Side-chain replacements in a nanobody designed against a tetratricopeptide repeat

The target was a tetratricopeptide repeat protein from Myroides, possibly a single domain of it: MDIKTQSDQNILEQKILNHNLAINHLELAIKYHFDASRYFENGDIDKAIECNAKAQDSTNKAVEYSSKIDHNHLSK

The starting nanobody had the sequence: QVQLVESGGGLVQPGGSLRLSCAASRSLADGYQVGWYRQAPGKERESVASHIEVGRTNYADSVKGRFTISRDNAKNTVYLQMNSLKPEDTAVYYCTTLDIERAEYSWGQGTQVTVSS

Modelled complex:
Amino acid sequence: MDIKTQSDQNILEQKILNHNLAINHLELAIKYHFDASRYFENGDIDKAIECNAKAQDSTNKAVEYSSKIDHNHLSK
Amino acid sequence: QVQLVESGGGLVQPGGSLRLSCAASRSLADGYQVGWYRQAPGKERESVASHIEVGRTNYADSVKGRFTISRDNAKNTVYLQMNSLKPEDTAVYYCTTLDIERAEYSWGQGTQVTVSS
């Protein structure tokens, strides 16, 4: 793909950034949910609750960054 | 801001191997995606490989099966193992990190890889 203007290149870089941020937060959410499940199974309730909170936070951040991907194309 | 220093570049014959290293000024264990980009003369910079925080790796189609990204968090070091090198792999290779919390990339100064007969 040929990027013809500086503005187009900036928009592409922002989309790539937001996709990478969303990817990282989605994978963290999966990891934290997996960890929370194992801590509940093992009876470590305090750690399970902590991991669950981290899982929910990562899920929310992933949604936030995913929603930004088309931001530069729309008047808000 | 993370400071990044690449090493291990050089001149190599087609079919050869090189291992690039990238030393980081701080721990990359939590909160960082790491990666390698390259830029050949007259071409745009392109992503070569990435390693997200929780271990998943991604590669450009042109390097799959030949290149492997890894990291050693105990040494704050990112690696790119490059096998079966081709003249088309000739480029300056840049180590990158993405600070996930700050949404910021950091870049090294680059290391030259030249693949020629």

The site lay mainly along one target helix, where nonpolar L17, L21, I23 and L28 were interspersed with polar N20, N24 and H25 and charged E27 and K31. Binder residues are numbered sequentially, not by an antibody scheme. Q33 in CDR1 met the target's asparagines, CDR2 covered the stretch from I23 to L28, and CDR3 covered L17 to H25.

Nothing was measured in a laboratory; every structure and every effect was computed. Each candidate was made from, and compared with, the best design so far, called the reference.

The first candidate carried I100S in CDR3, and computed binding went down. The isoleucine had rested against target N24 and H25, whereas the serine variant could not be placed on the target with confidence. Serine is short and polar, and probably could not cover the same surface.

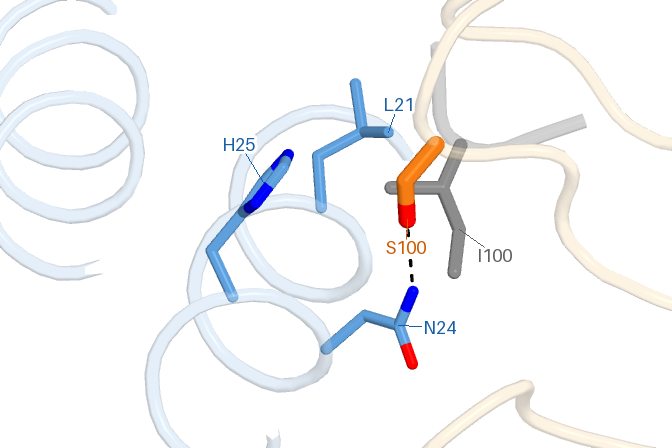
I100S beside target L21, N24 and H25, with the old side chain gray, the new one orange and target residues blue. Here and below, any dashes link polar atoms that lie close in one sampled model; only those that persist from model to model count as bonds in the text.

V54F, in CDR2, left computed binding about level. The valine had touched target E27 and L28. The modelled pose with phenylalanine was uncertain, so the result said little about how a ring would fit there. The starting design remained the reference.

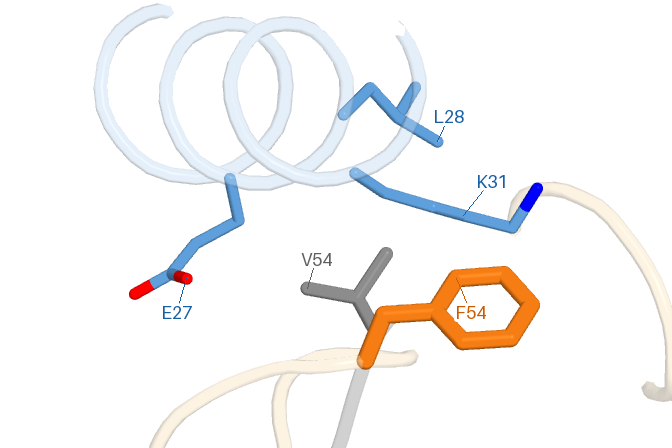
V54F with target E27, L28 and K31.

With V54D, computed binding fell. No reliable pose emerged, but the chemistry suggested a cause: aspartate would bring a negative charge close to target E27 and offer a poor partner to nonpolar L28.

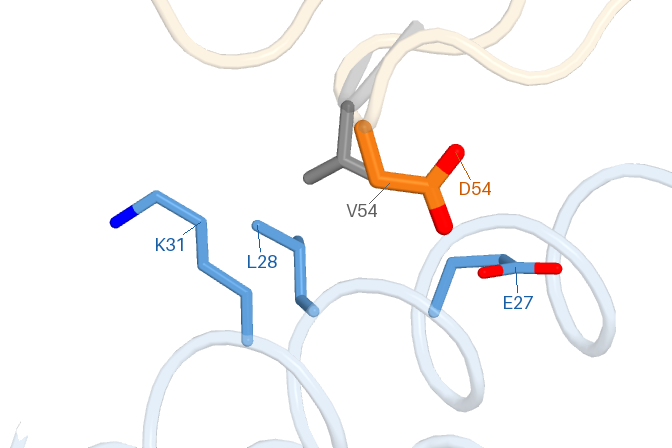
V54D laid onto the reference pose, near target E27, L28 and K31.

I52Q/A103W/Y105Q also lowered computed binding. In the reference, binder I52 lay against target I23, N24 and E27, A103 touched L21, and Y105 touched L17 while hydrogen bonding to N20. The candidate had no dependable pose. Either the polar glutamines or the bulky tryptophan could have been responsible.

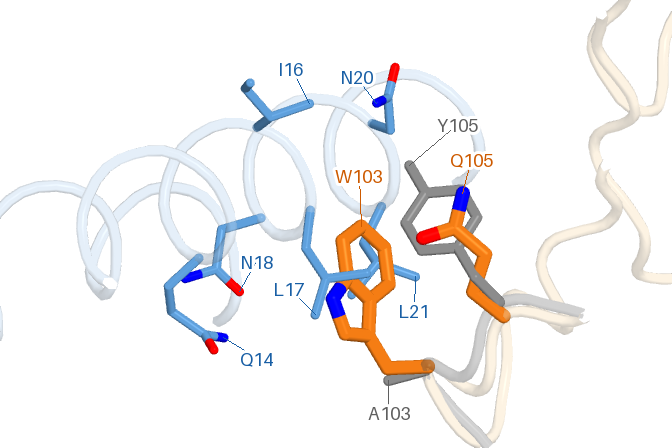
A103W and Y105Q laid onto the reference pose, near target L17, N20 and L21.

Q33Y/I52L made little difference to computed binding, although the nanobody shifted. Y33 still touched target N20 but lacked the glutamine's hydrogen bond to N24, and L52 reached only I23. The binder lost the E53 backbone bond to N24, the V54 contact with L28 and the R56 salt bridge to E27. In exchange, its Y32 backbone bonded to N24 and A103 met target Y65. Gains and losses apparently balanced, and the pair was not kept.

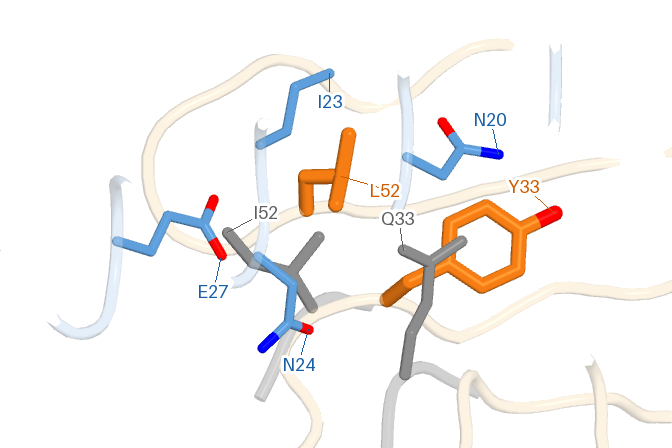
I52L and Q33Y with target N20, I23, N24 and E27.

Computed binding dropped with I52F/I100Q/A103V. This candidate enlarged the binder side chains facing target I23 and L21 and put a polar amide in place of the isoleucine beside N24 and H25. Its placement was too uncertain to show what had happened, although the loss of I100 echoed the serine result.

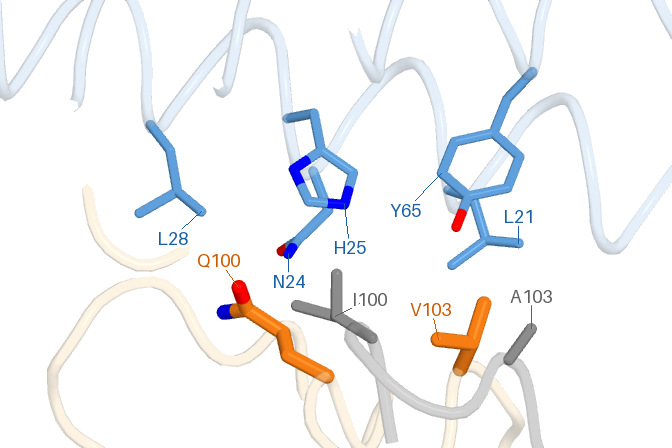
I100Q and A103V near target L21, N24 and H25.

I52M/N58Y, both in CDR2, raised computed binding. Methionine preserved the isoleucine's contacts with target I23, N24 and E27. N58 had made no consistent contact, but the longer tyrosine reached I23 and hydrogen bonded to E27, while binder A103 lost touch with L21. A ring tipped with a hydroxyl suits neighboring nonpolar and acidic residues, which may explain the gain, though neither replacement was tested alone. This candidate became the reference.

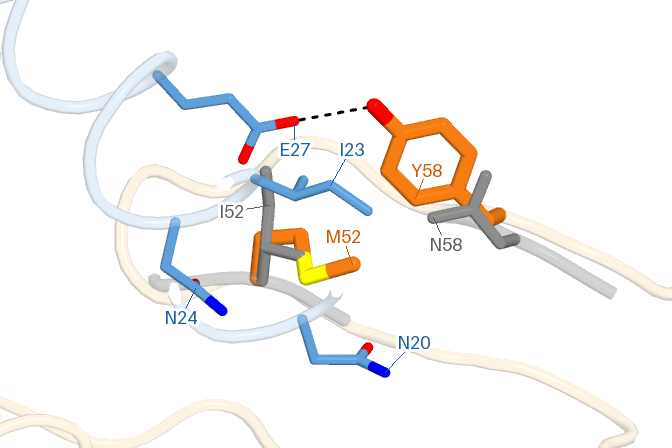
I52M and N58Y with target N20, I23, N24 and E27.

With E53Y, computed binding went up. Both residues bonded to target N24 through the backbone and touched L28. Elsewhere, binder A103 regained L21, while V54 lost E27, L98 lost L17 and I100 lost H25. These contacts did not explain the rise; removing a negative charge from beside L28 and near E27 was one plausible cause. The replacement was carried forward.

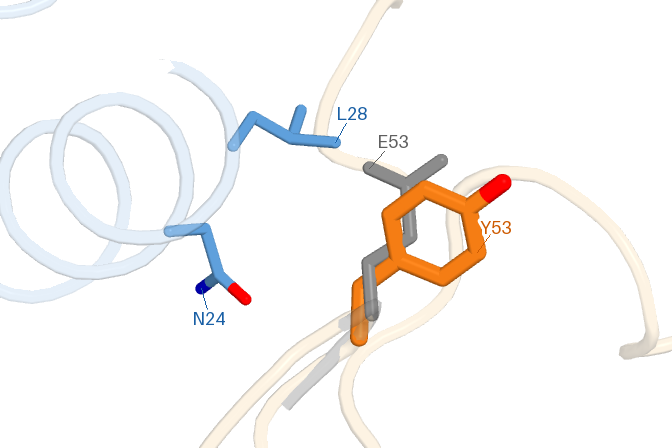
E53Y with target N24 and L28.

Y53S/L98Y/Y105W sent computed binding sharply down. Binder Y53 had covered target L28, L98 had fitted against N20 and L21, and Y105 had met L17 and N20. No trustworthy pose remained. Shrinking the CDR2 side chain might have uncovered L28, and the larger rings might have crowded CDR3, but these effects could not be separated.

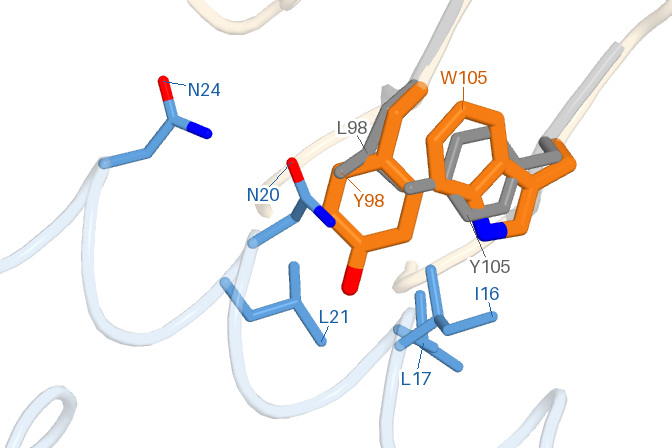
L98Y and Y105W laid onto the reference pose, near target L17, N20, L21 and N24.

V54F was then tried on the current reference, and computed binding fell steeply. Here the valine touched target L28 and K31, whereas phenylalanine touched E27 and K31. The ring seemed unable to take over the nonpolar contact with L28. Since the same replacement had been roughly neutral in the starting design, its cost evidently depended on the surrounding residues.

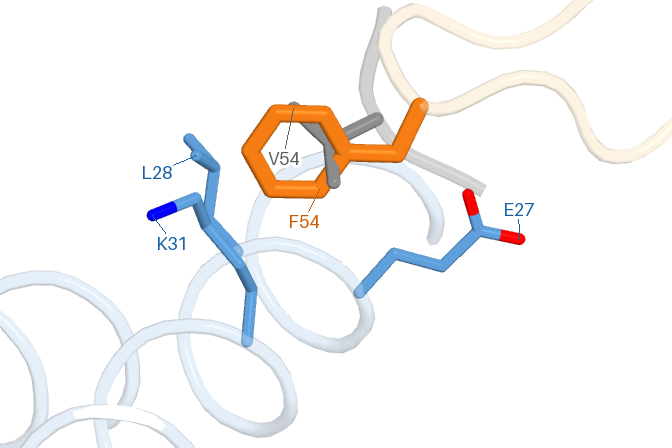
V54F with target E27, L28 and K31.

L98M, in CDR3, reduced computed binding. Methionine kept the contacts with target N20 and L21 and extended to L17, but binder I100 lost its own contact with L21. The longer, more flexible chain may have disturbed the way the loop settled around that leucine.

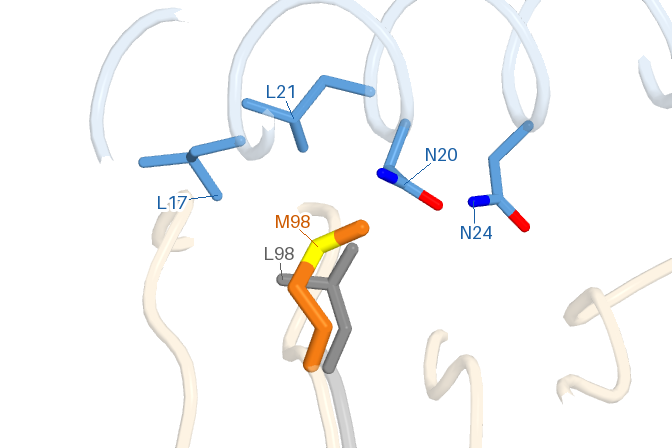
L98M with target L17, N20, L21 and N24.

For V54E/E101S, computed binding went down. Glutamate 54 stayed near target K31 without forming a salt bridge, and traded L28 for the like-charged E27. Binder position 101 made no lasting contact in either form, and L98 picked up L17. The acid at 54 was the likelier cause, in keeping with the aspartate result.

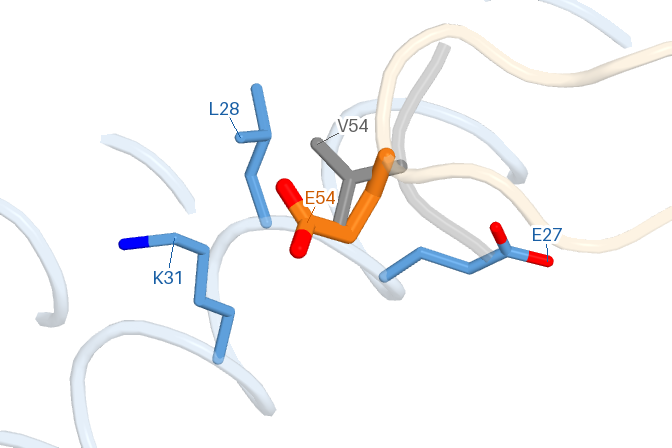
V54E with target E27, L28 and K31.

D30G/R56N/E104R left computed binding essentially unchanged. Binder positions 30 and 104 had no regular contact with the target before or after. N56 replaced the arginine's salt bridge to target E27 with a hydrogen bond and close contact, and V54 also reached E27. A neutral donor thus appeared adequate in this combination, but the reference stayed as it was.

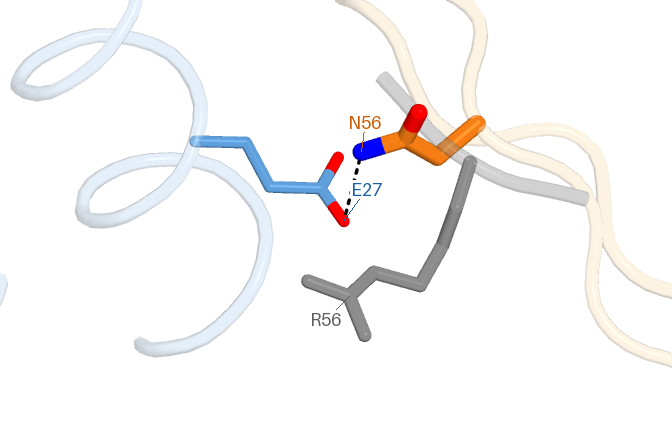
R56N with target E27.

A29S/M52T/Y53Q produced a large fall in computed binding. Binder position 29 stayed clear of the target. T52 touched and hydrogen bonded to target E27 but gave up the methionine's contacts with I23 and N24, and Q53 kept the backbone bond to N24 but left L28. Binder V54 moved from K31 toward E27, and CDR3 gained contacts with L17 and H25. These additions probably could not repay the loss of nonpolar cover over I23 and L28.

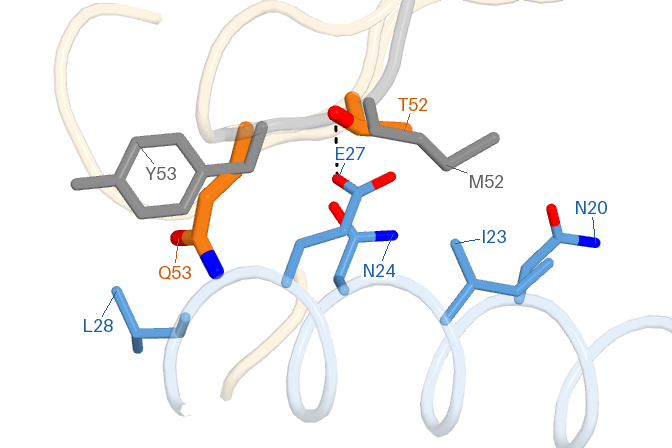
M52T and Y53Q with target I23, N24, E27 and L28.

Y53V/E104R/Y105F increased computed binding. V53 kept the backbone bond to target N24 and lay against that residue instead of L28, while V54 exchanged K31 for E27. F105 lacked the tyrosine's hydrogen bond to N20 but rested against both N20 and L17. R104 made no consistent contact. Closer packing around the asparagines may have helped, although no single replacement could be credited. All three entered the new reference.

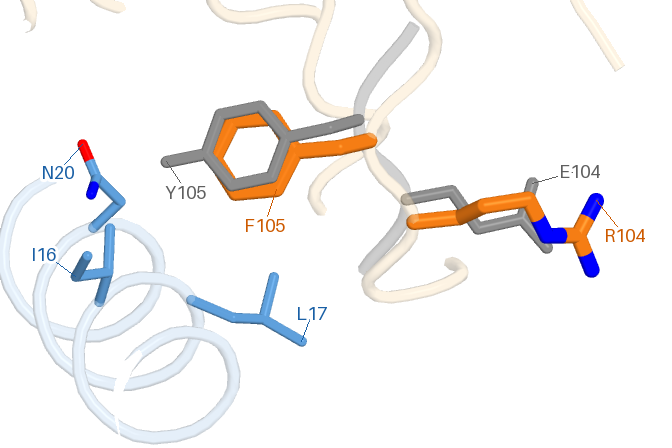
Y105F and E104R near target I16, L17 and N20.

With M52T/V53K/F105Y, computed binding dropped a long way. Threonine again bonded to target E27 and lost I23. K53 kept the backbone bond to N24 and reached L28, and Y105 restored the hydrogen bond to N20. Binder Q33 no longer lay against N20, while I100 gained H25. M52T had now appeared in two large falls, making the lost I23 contact a suspect, though never an isolated one.

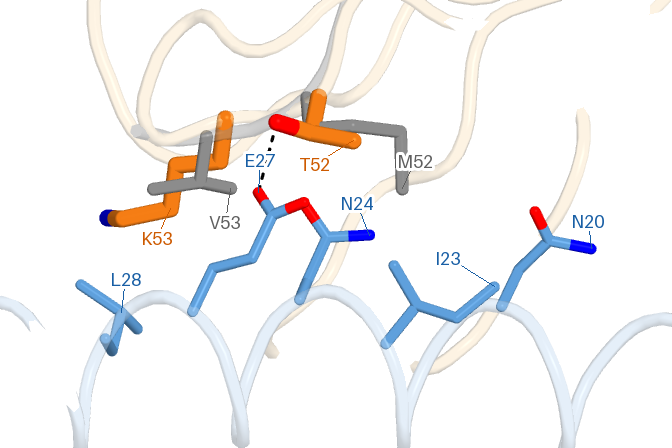
M52T and V53K with target I23, N24, E27 and L28.

L98F lowered computed binding greatly. Like methionine, phenylalanine added target L17 to the contacts with N20 and L21, and binder I100 lost L21. This time Q33 also ceased to rest against N20 and Y58 lost its hydrogen bond to E27, while V54 gained K31. The rigid ring probably displaced its neighbors enough to disturb all three loops.

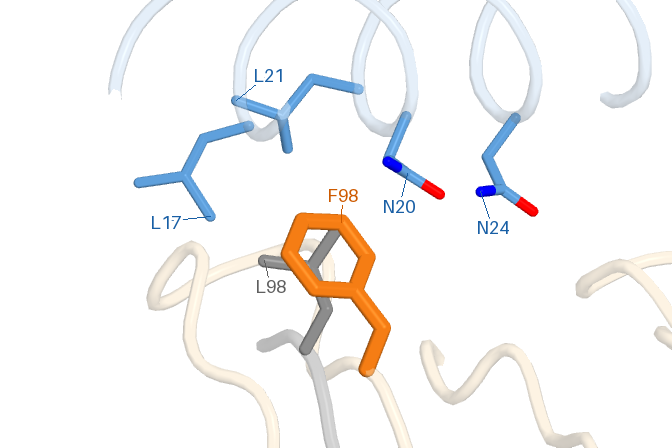
L98F with target L17, N20, L21 and N24.

The best design overall therefore differed from the start by I52M/E53V/N58Y/E104R/Y105F. Its computed binding was far higher than the starting nanobody's, although its interface was modelled with only moderate confidence. Its sequence was: QVQLVESGGGLVQPGGSLRLSCAASRSLADGYQVGWYRQAPGKERESVASHMVVGRTYYADSVKGRFTISRDNAKNTVYLQMNSLKPEDTAVYYCTTLDIERARFSWGQGTQVTVSS

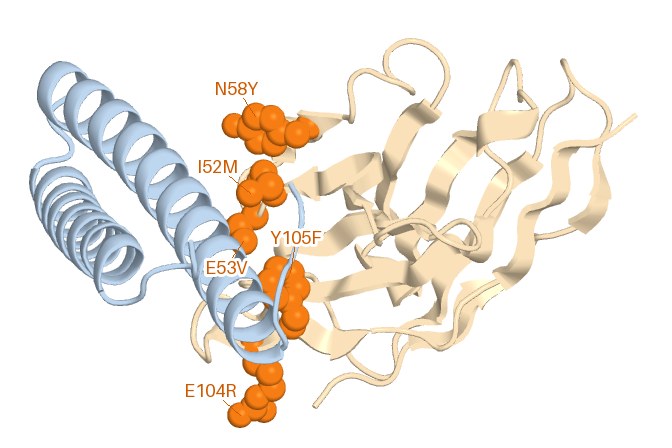
The final complex, with the target pale blue, the binder pale orange and the side chains that differ from the start as orange spheres.

For this target, the predictions favored nonpolar side chains of the right size along the helix, with hydrogen bonds to its polar residues. In CDR3, L98, I100 and A103 gathered around target L21, and F105 covered L17 and N20. In CDR2, M52 covered I23, V54 covered L28, and an uncharged residue at 53, tyrosine or valine, accompanied the backbone bond to N24. Binder Q33 bonded to N20 and N24, while R56 and Y58 engaged E27, where asparagine at 56 also seemed tolerable.

The predictions disfavored acids at binder position 54, phenylalanine there once CDR2 had been remodelled, serine at 100, and methionine or phenylalanine at 98. Polar residues at 52 fared poorly too, although only in combinations. An extra contact or hydrogen bond did not generally raise computed binding when it came at the expense of packing against the target's L21, I23 or L28.